# Designing a minibinder against a Paenisporosarcina antarctica restriction endonuclease

Target sequence: MSGIEFEYYLKEFFQKRDYMVELTALSGDQGVDLILIKHNRRIAVQVKRYSQDSKLGNKAIQEVYTGMPYYDCTEAYVITTTEFTNQAVTLASKVGVKLIGRNKLQLLVSTGEIRELDLHL

Starting minibinder: SEFKERLKSLRRFFLRLLREFRERRRRRRRRSREDRKELYRVYRSAFNRVFEIFDDFVDDDEEVDVFADVMIALYRAFKKALS

Folding the sequences together gives this model.
Amino acid sequence: MSGIEFEYYLKEFFQKRDYMVELTALSGDQGVDLILIKHNRRIAVQVKRYSQDSKLGNKAIQEVYTGMPYYDCTEAYVITTTEFTNQAVTLASKVGVKLIGRNKLQLLVSTGEIRELDLHL
Amino acid sequence: SEFKERLKSLRRFFLRLLREFRERRRRRRRRSREDRKELYRVYRSAFNRVFEIFDDFVDDDEEVDVFADVMIALYRAFKKALS
Repeated sequence: MSGIEFEYYLKEFFQKRDYMVELTALSGDQGVDLILIKHNRRIAVQVKRYSQDSKLGNKAIQEVYTGMPYYDCTEAYVITTTEFTNQAVTLASKVGVKLIGRNKLQLLVSTGEIRELDLHL
Repeated sequence: SEFKERLKSLRRFFLRLLREFRERRRRRRRRSREDRKELYRVYRSAFNRVFEIFDDFVDDDEEVDVFADVMIALYRAFKKALS
């Protein structure tokens, strides 16, 4: 599944759960791939499929955080098929970026339940 | 450390640029699409420069705190410049 196909899968996943979903430019110009909208919340989401064999570092956190105000979002997530470095987890916690790594993503797609996974979406 | 001081210097420099932009924009009495694009370029450039310093790599909690503080300060200054 390509990165574009993964973005469309996630779009449909959230649309089925009453989110309005906007896809940004395919280039990911501003570090945000999806915008989730529900209850007047605008949530910036960066999607990382097939990061290298290494974990995602601080760059991913910085990118979505930087793009957040460009799209008038007040919340930000990074969703990935891989894992985050400890440093990225710490940075995300300090700036308020939420993380969905491989394990949470697998649970999310297999159960389809956002609330029971405590994702605060 | 040397990295912390560089980050603090960049923070001061970019916060000054964003404040000056806000003041110029308020004097014009009109907000244009070009002004928003310019402001965002300055803001994005600030984050890229900050990341370049951090990518020279620091692995302690205090340095992550400084990096986070710089990110938050730049975000707040950008939001003020837009208002």

All structures and binding effects described here are computed predictions, not measurements.

## 1. Ala68→Val

What does Ala68→Val do in the binder's third helix? It is predicted to impair binding. Ala68 rests against the target's Lys94, whereas the valine variant yields no reliable bound structure. A branched side chain may be too bulky here. The starting sequence remains the working design.

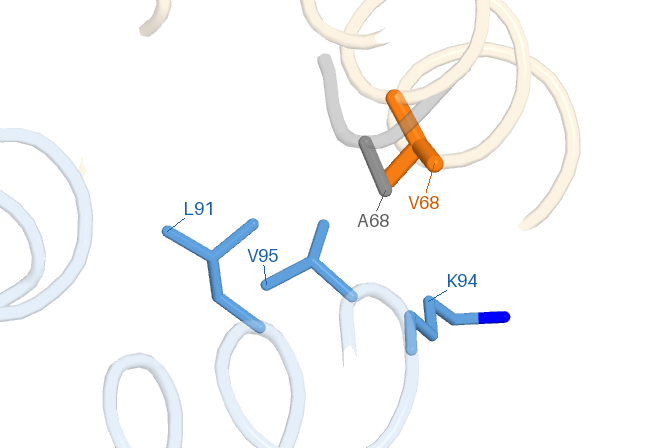
Ala68→Val near target Leu91, Lys94 and Val95, with the old side chain gray, the new one orange and target residues blue. These views use one predicted model apiece and draw its polar contacts as dashes; the discussion ignores those that don't recur across predictions.

## 2. Phe47→Ile

How does Phe47→Ile fare in the second helix? Binding is predicted to improve, and the mutation is kept. Phenylalanine lies against target Gln62, Tyr65 and Thr66, with a backbone hydrogen bond to Gln62. Isoleucine only packs against Gln62, and binder Tyr40 and Met71 also lose contacts. Binder Asn48 gains a hydrogen bond to Gln62, which may compensate, but the contacts do not fully explain the gain.

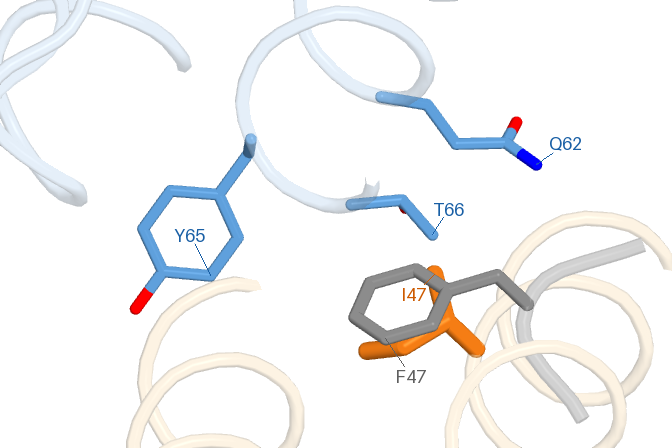
Phe47→Ile beside target Gln62, Tyr65 and Thr66.

## 3. Ala68→Val

What happens to Ala68→Val with Ile47 in place? It is predicted to impair binding severely. Again, alanine's contact with target Lys94 gives way to a complex that cannot be modelled reliably, suggesting limited room. Ala68 stays.

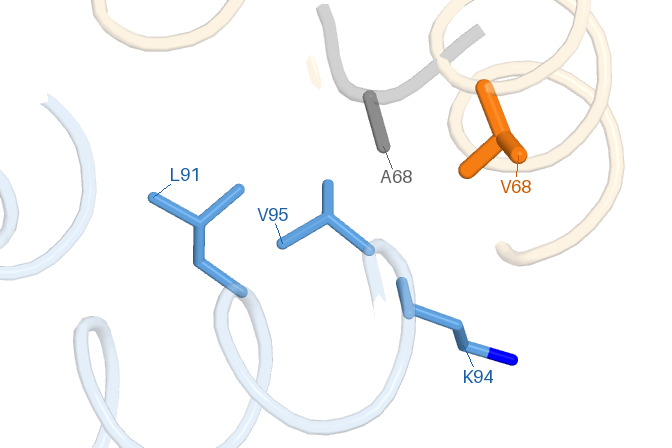
Ala68→Val beside target Leu91, Lys94 and Val95.

## 4. Tyr40→Phe, Arg44→His and Phe51→Leu

What comes of combining Tyr40→Phe, Arg44→His and Phe51→Leu in the second helix? Together they are predicted to impair binding, and are dropped. Phe40 touches target Gln30 and Tyr70 but lacks the hydroxyl that bonded to Thr66's backbone. His44 gives up arginine's hydrogen bond to target Gln30 and only grazes the surface, while Leu51 loses touch with target Asn58. The losses may add up, but none can be singled out.

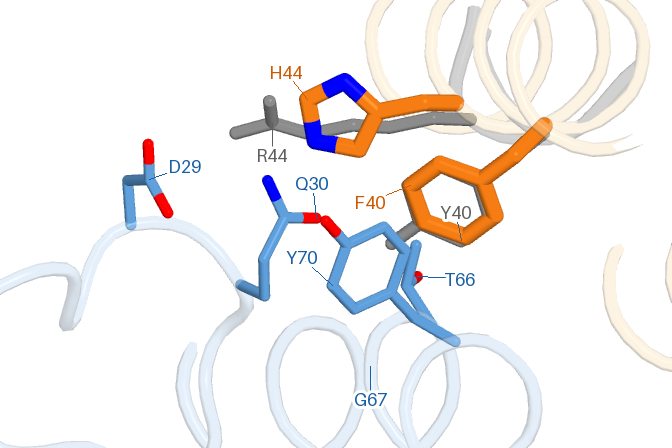
Tyr40→Phe and Arg44→His near target Asp29, Gln30, Thr66, Gly67 and Tyr70.

## 5. Arg44→Ile

And Arg44→Ile alone? Predicted binding is about the same, so Arg44 stays. Isoleucine still leans on target Thr66 but cannot hydrogen-bond to Gln30, and binder Arg36 loses its salt bridge to target Asp72. These polar links appear dispensable here.

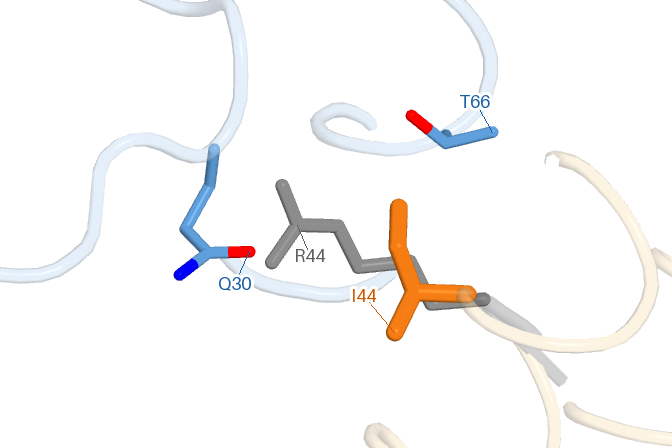
Arg44→Ile beside target Gln30 and Thr66.

## 6. Phe51→Asn

What follows from Phe51→Asn in the second helix? This mutation is predicted to improve binding and joins the working design. The ring lay across target Asn58, Lys59 and Gln62. Asparagine touches only Gln62 and hydrogen-bonds to it, while binder Asn48's bond to that residue disappears. An amide plausibly suits this polar patch, though new packing by binder Tyr40 and Phe67 may also contribute.

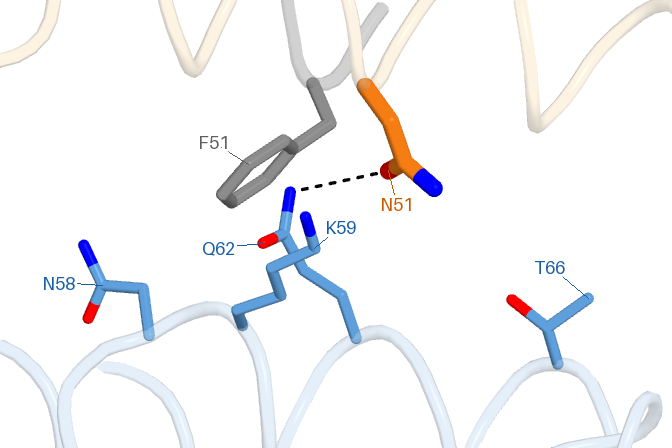
Phe51→Asn near target Asn58, Lys59, Gln62 and Thr66.

## 7. Arg36→Lys, Tyr40→Phe and Ile47→Met

How do Arg36→Lys, Tyr40→Phe and Ile47→Met fare together in the same helix? They are predicted to improve binding, and all three are carried forward.

Arg36 bonded to the backbone of target Pro69. Lys36 instead bonds to Tyr70's backbone, packs against that residue and forms a salt bridge with Asp72. Phe40 gives up tyrosine's hydrogen bonds to target Gln30 and Thr66 and settles over Thr66, Gly67 and Tyr70, while binder Tyr43 now bonds to Thr66's backbone. Flexible Met47 spans target Gln62, Tyr65 and Thr66, where isoleucine by now touched only Thr66. The fit looks closer, but the credit belongs to the group.

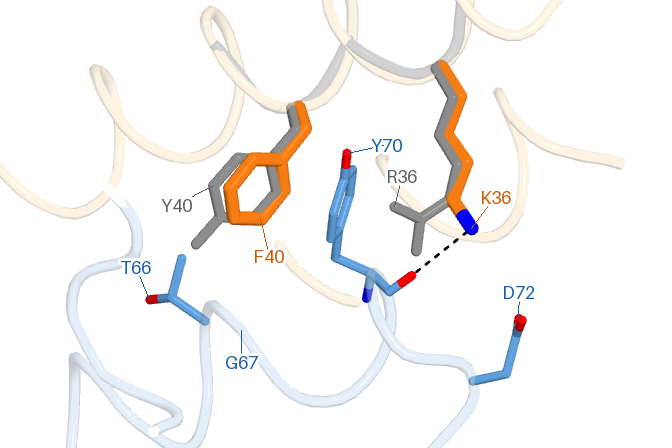
Tyr40→Phe and Arg36→Lys near target Thr66, Gly67, Tyr70 and Asp72, with the old binder laid onto the new pose.

## 8. Asp59→Thr and Asp65→Glu

What about Asp59→Thr in the binder's loop, with Asp65→Glu in the third helix? Predicted binding hardly changes, and neither is kept. Position 59 only brushes target Gln87 either way. Glu65 preserves aspartate's packing and salt bridge with target Lys94, so either acid seems to serve.

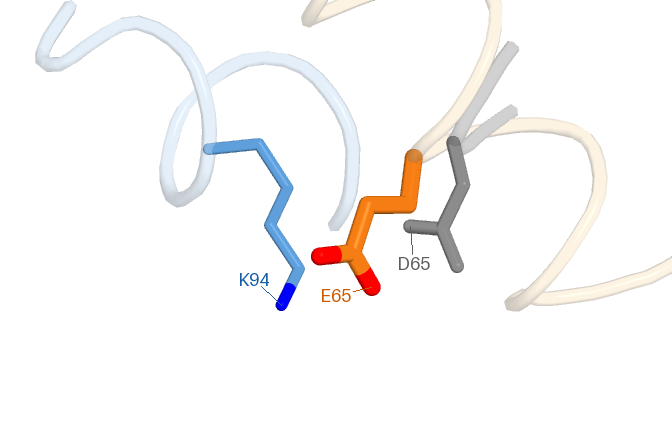
Asp65→Glu beside target Lys94.

## 9. Asp55→Asn

Does Asp55→Asn, late in the second helix, make a difference? Essentially none is predicted. Neither side chain makes lasting contact with the target, which probably explains why removing the charge matters little. Asp55 stays.

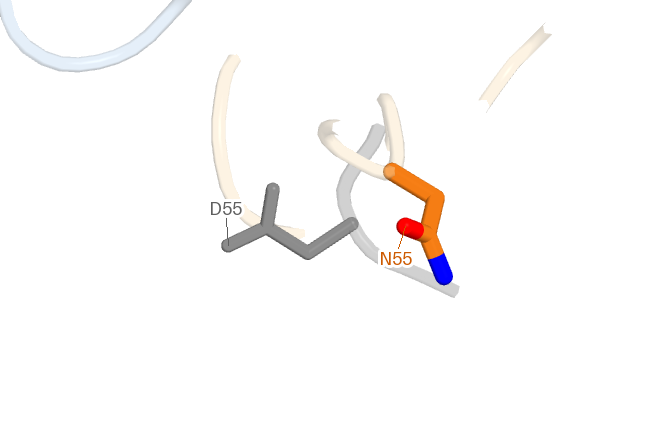
Asp55→Asn, with no target residue close enough to draw.

## 10. Met47→Leu

How does the binder respond to Met47→Leu? The swap is predicted to impair binding, so methionine remains. Leucine holds on to target Thr66 but loses Gln62 and Tyr65. Binder Phe40 also leaves target Gly67, and binder Tyr43 loses its bond to Thr66's backbone. Both side chains are hydrophobic, so methionine's reach and flexibility may be what matters in this setting.

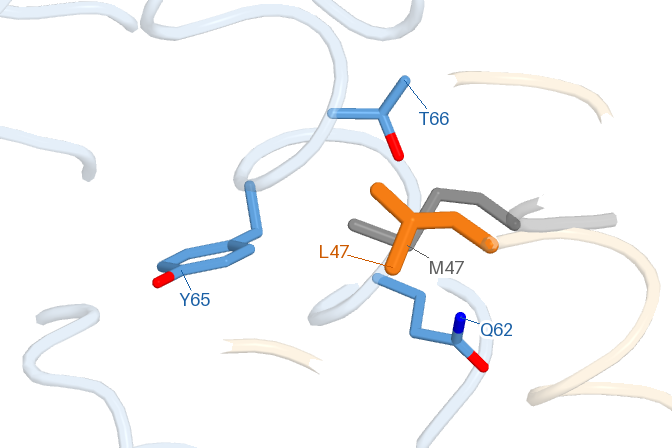
Met47→Leu beside target Gln62, Tyr65 and Thr66.

## 11. Ala68→Pro, Ile72→Phe and Phe78→Ile

What do Ala68→Pro, Ile72→Phe and Phe78→Ile do in the third helix? They are predicted to impair binding greatly, and are discarded. The original residues touch target Lys94, Val95 and Pro69, respectively, while the variant has no dependable bound structure. Proline could disrupt the helix, but the other two mutations may share the blame.

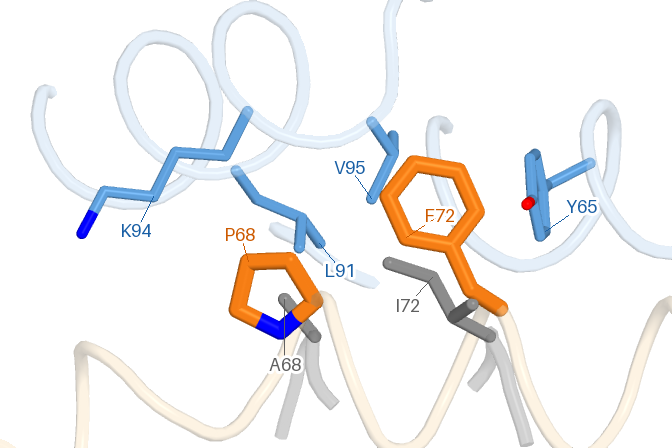
Ala68→Pro and Ile72→Phe near target Tyr65, Leu91, Lys94 and Val95.

## 12. Arg44→Lys

What is the effect of Arg44→Lys? Predicted binding holds steady, and Arg44 is retained. Both residues rest on target Thr66, and the hydrogen bond simply moves from the backbone of target Gly28 to that of Asp29. As with isoleucine, preserving the Thr66 contact may be enough.

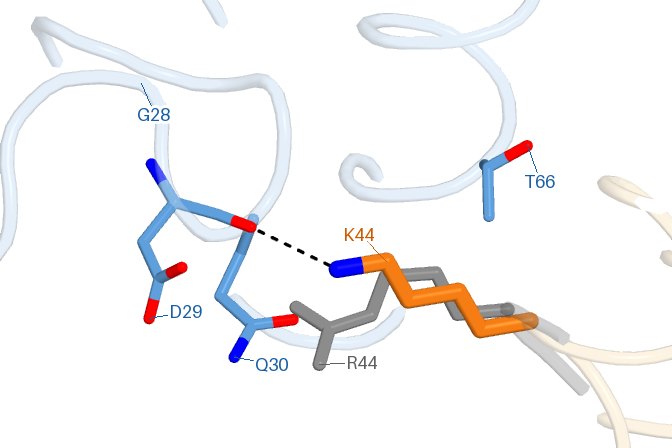
Arg44→Lys near target Gly28, Asp29, Gln30 and Thr66.

## 13. Arg33→Pro and Tyr75→Gln

Where does Arg33→Pro in the second helix, paired with Tyr75→Gln in the third, lead? The pair is predicted to improve binding and enters the working design. Position 33 has no lasting target contact before or after. Tyr75 packed against target Tyr65, Met68 and Pro69. Glutamine lets go of Met68 but adds hydrogen bonds to both the backbone and side chain of Tyr65. Those bonds are a plausible source of the gain, although an indirect effect of proline cannot be excluded.

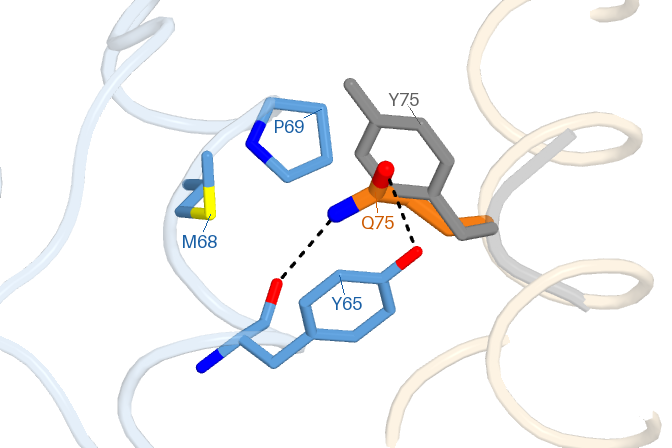
Tyr75→Gln beside target Tyr65, Met68 and Pro69.

## 14. Phe54→Val

What does Phe54→Val do near the end of the second helix? It leaves predicted binding much as it was and is not adopted. The ring touches target Asn58 and Gln87, whereas valine scarcely reaches Asn58. Binder Val64 picks up target Gln87, and binder Phe67 picks up Asn58 and Leu91, perhaps offsetting the loss.

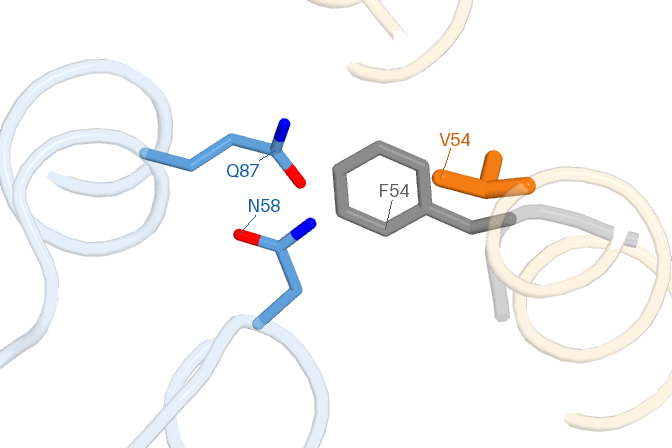
Phe54→Val beside target Asn58 and Gln87.

## 15. Asp55→Asn

How does Asp55→Asn behave in the current working design? Again, no real change in binding is predicted. Neither residue engages the target steadily, and aspartate stays.

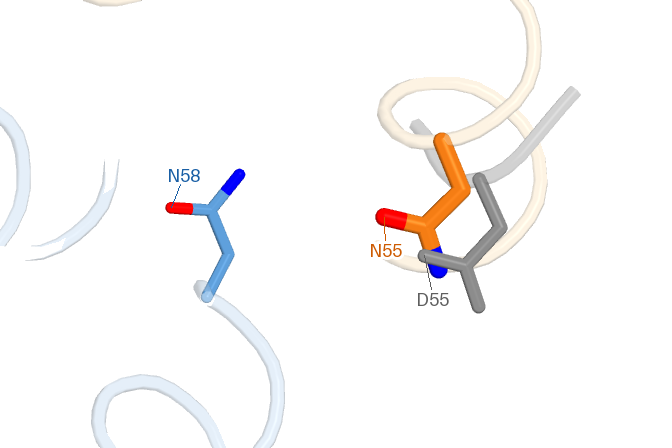
Asp55→Asn near target Asn58.

## 16. Phe40→Leu and Val58→Leu

What results from Phe40→Leu in the second helix with Val58→Leu in the loop? The combination is predicted to impair binding sharply and is set aside. Leu40 keeps target Tyr70 but loses Thr66 and Gly67. Binder Lys36 loses its bond to Tyr70's backbone, and binder Arg44 and Met47 lose packing too. Leu58 preserves the backbone hydrogen bond to target Gln87, so the missing flat ring at 40 is the likelier cause, though it is not tested alone.

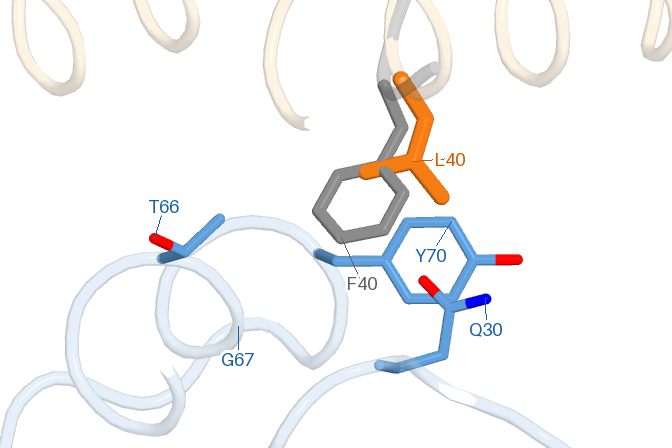
Phe40→Leu near target Gln30, Thr66, Gly67 and Tyr70.

## 17. Val58→Met

And Val58→Met by itself? Binding is predicted to stay about level, so valine remains. The hydrogen bond to target Gln87 persists. It comes from the binder's backbone, which probably makes the side chain less important.

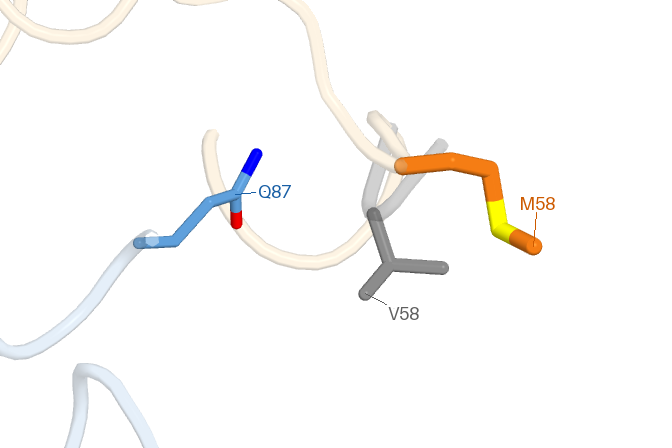
Val58→Met beside target Gln87.

## 18. Asn51→Trp and Phe54→Thr

What do Asn51→Trp and Phe54→Thr bring to the second helix? Predicted binding is roughly unchanged, and neither is adopted. Asn51 by now packs against target Lys59 and Gln62, while tryptophan keeps only Lys59. Thr54 loses the ring's contacts with target Asn58 and Gln87. Binder Phe67 gains Asn58 and Gln62, and Lys36 regains its salt bridge to target Asp72, possibly compensating. Position 51 therefore does not seem to require a small polar residue.

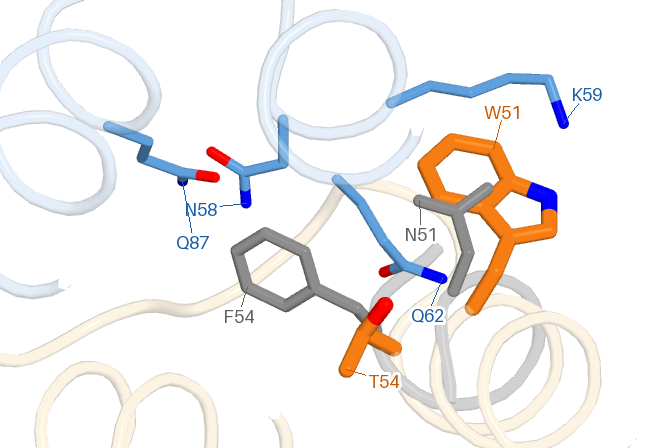
Asn51→Trp and Phe54→Thr near target Asn58, Lys59, Gln62 and Gln87.

## What the predictions favor

The best design is the one reached in round 13: SEFKERLKSLRRFFLRLLREFRERRRRRRRRSPEDKKELFRVYRSAMNRVNEIFDDFVDDDEEVDVFADVMIALQRAFKKALS

It carries Arg33→Pro, Arg36→Lys, Tyr40→Phe, Phe47→Met, Phe51→Asn and Tyr75→Gln. Its interface is modelled with confidence, and it is predicted to bind far better than the starting design.

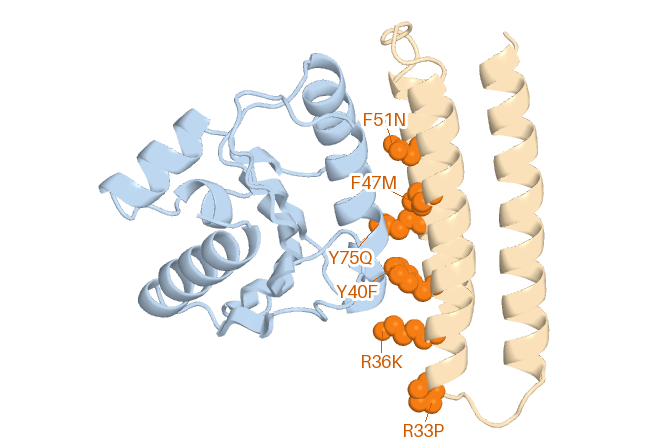
The final complex, with the target pale blue, the binder pale orange and side chains that differ from the start as orange spheres.

The predictions favor close coverage of the target from Gln62 to Tyr70. On the binder, that means an aromatic ring at 40 over Thr66, Gly67 and Tyr70, and flexible methionine at 47 across Gln62, Tyr65 and Thr66. Binder Lys36, Tyr43 and Gln75 add hydrogen bonds to the target's backbone, although Lys36 and Gln75 are only tested alongside other mutations. Asparagine is favored over phenylalanine at binder position 51.

At the target's Leu91 and Lys94 patch, the favored design places hydrophobic Val64 and Met71, a small alanine at 68, and an acid at 65 to pair with Lys94. Binder positions 44, 54, 55, 58 and 59 tolerate some variation.

The predictions argue against valine at binder position 68 and leucine in place of Met47. With less certainty, since they come with other mutations, proline at 68 and leucine at 40 are also best avoided.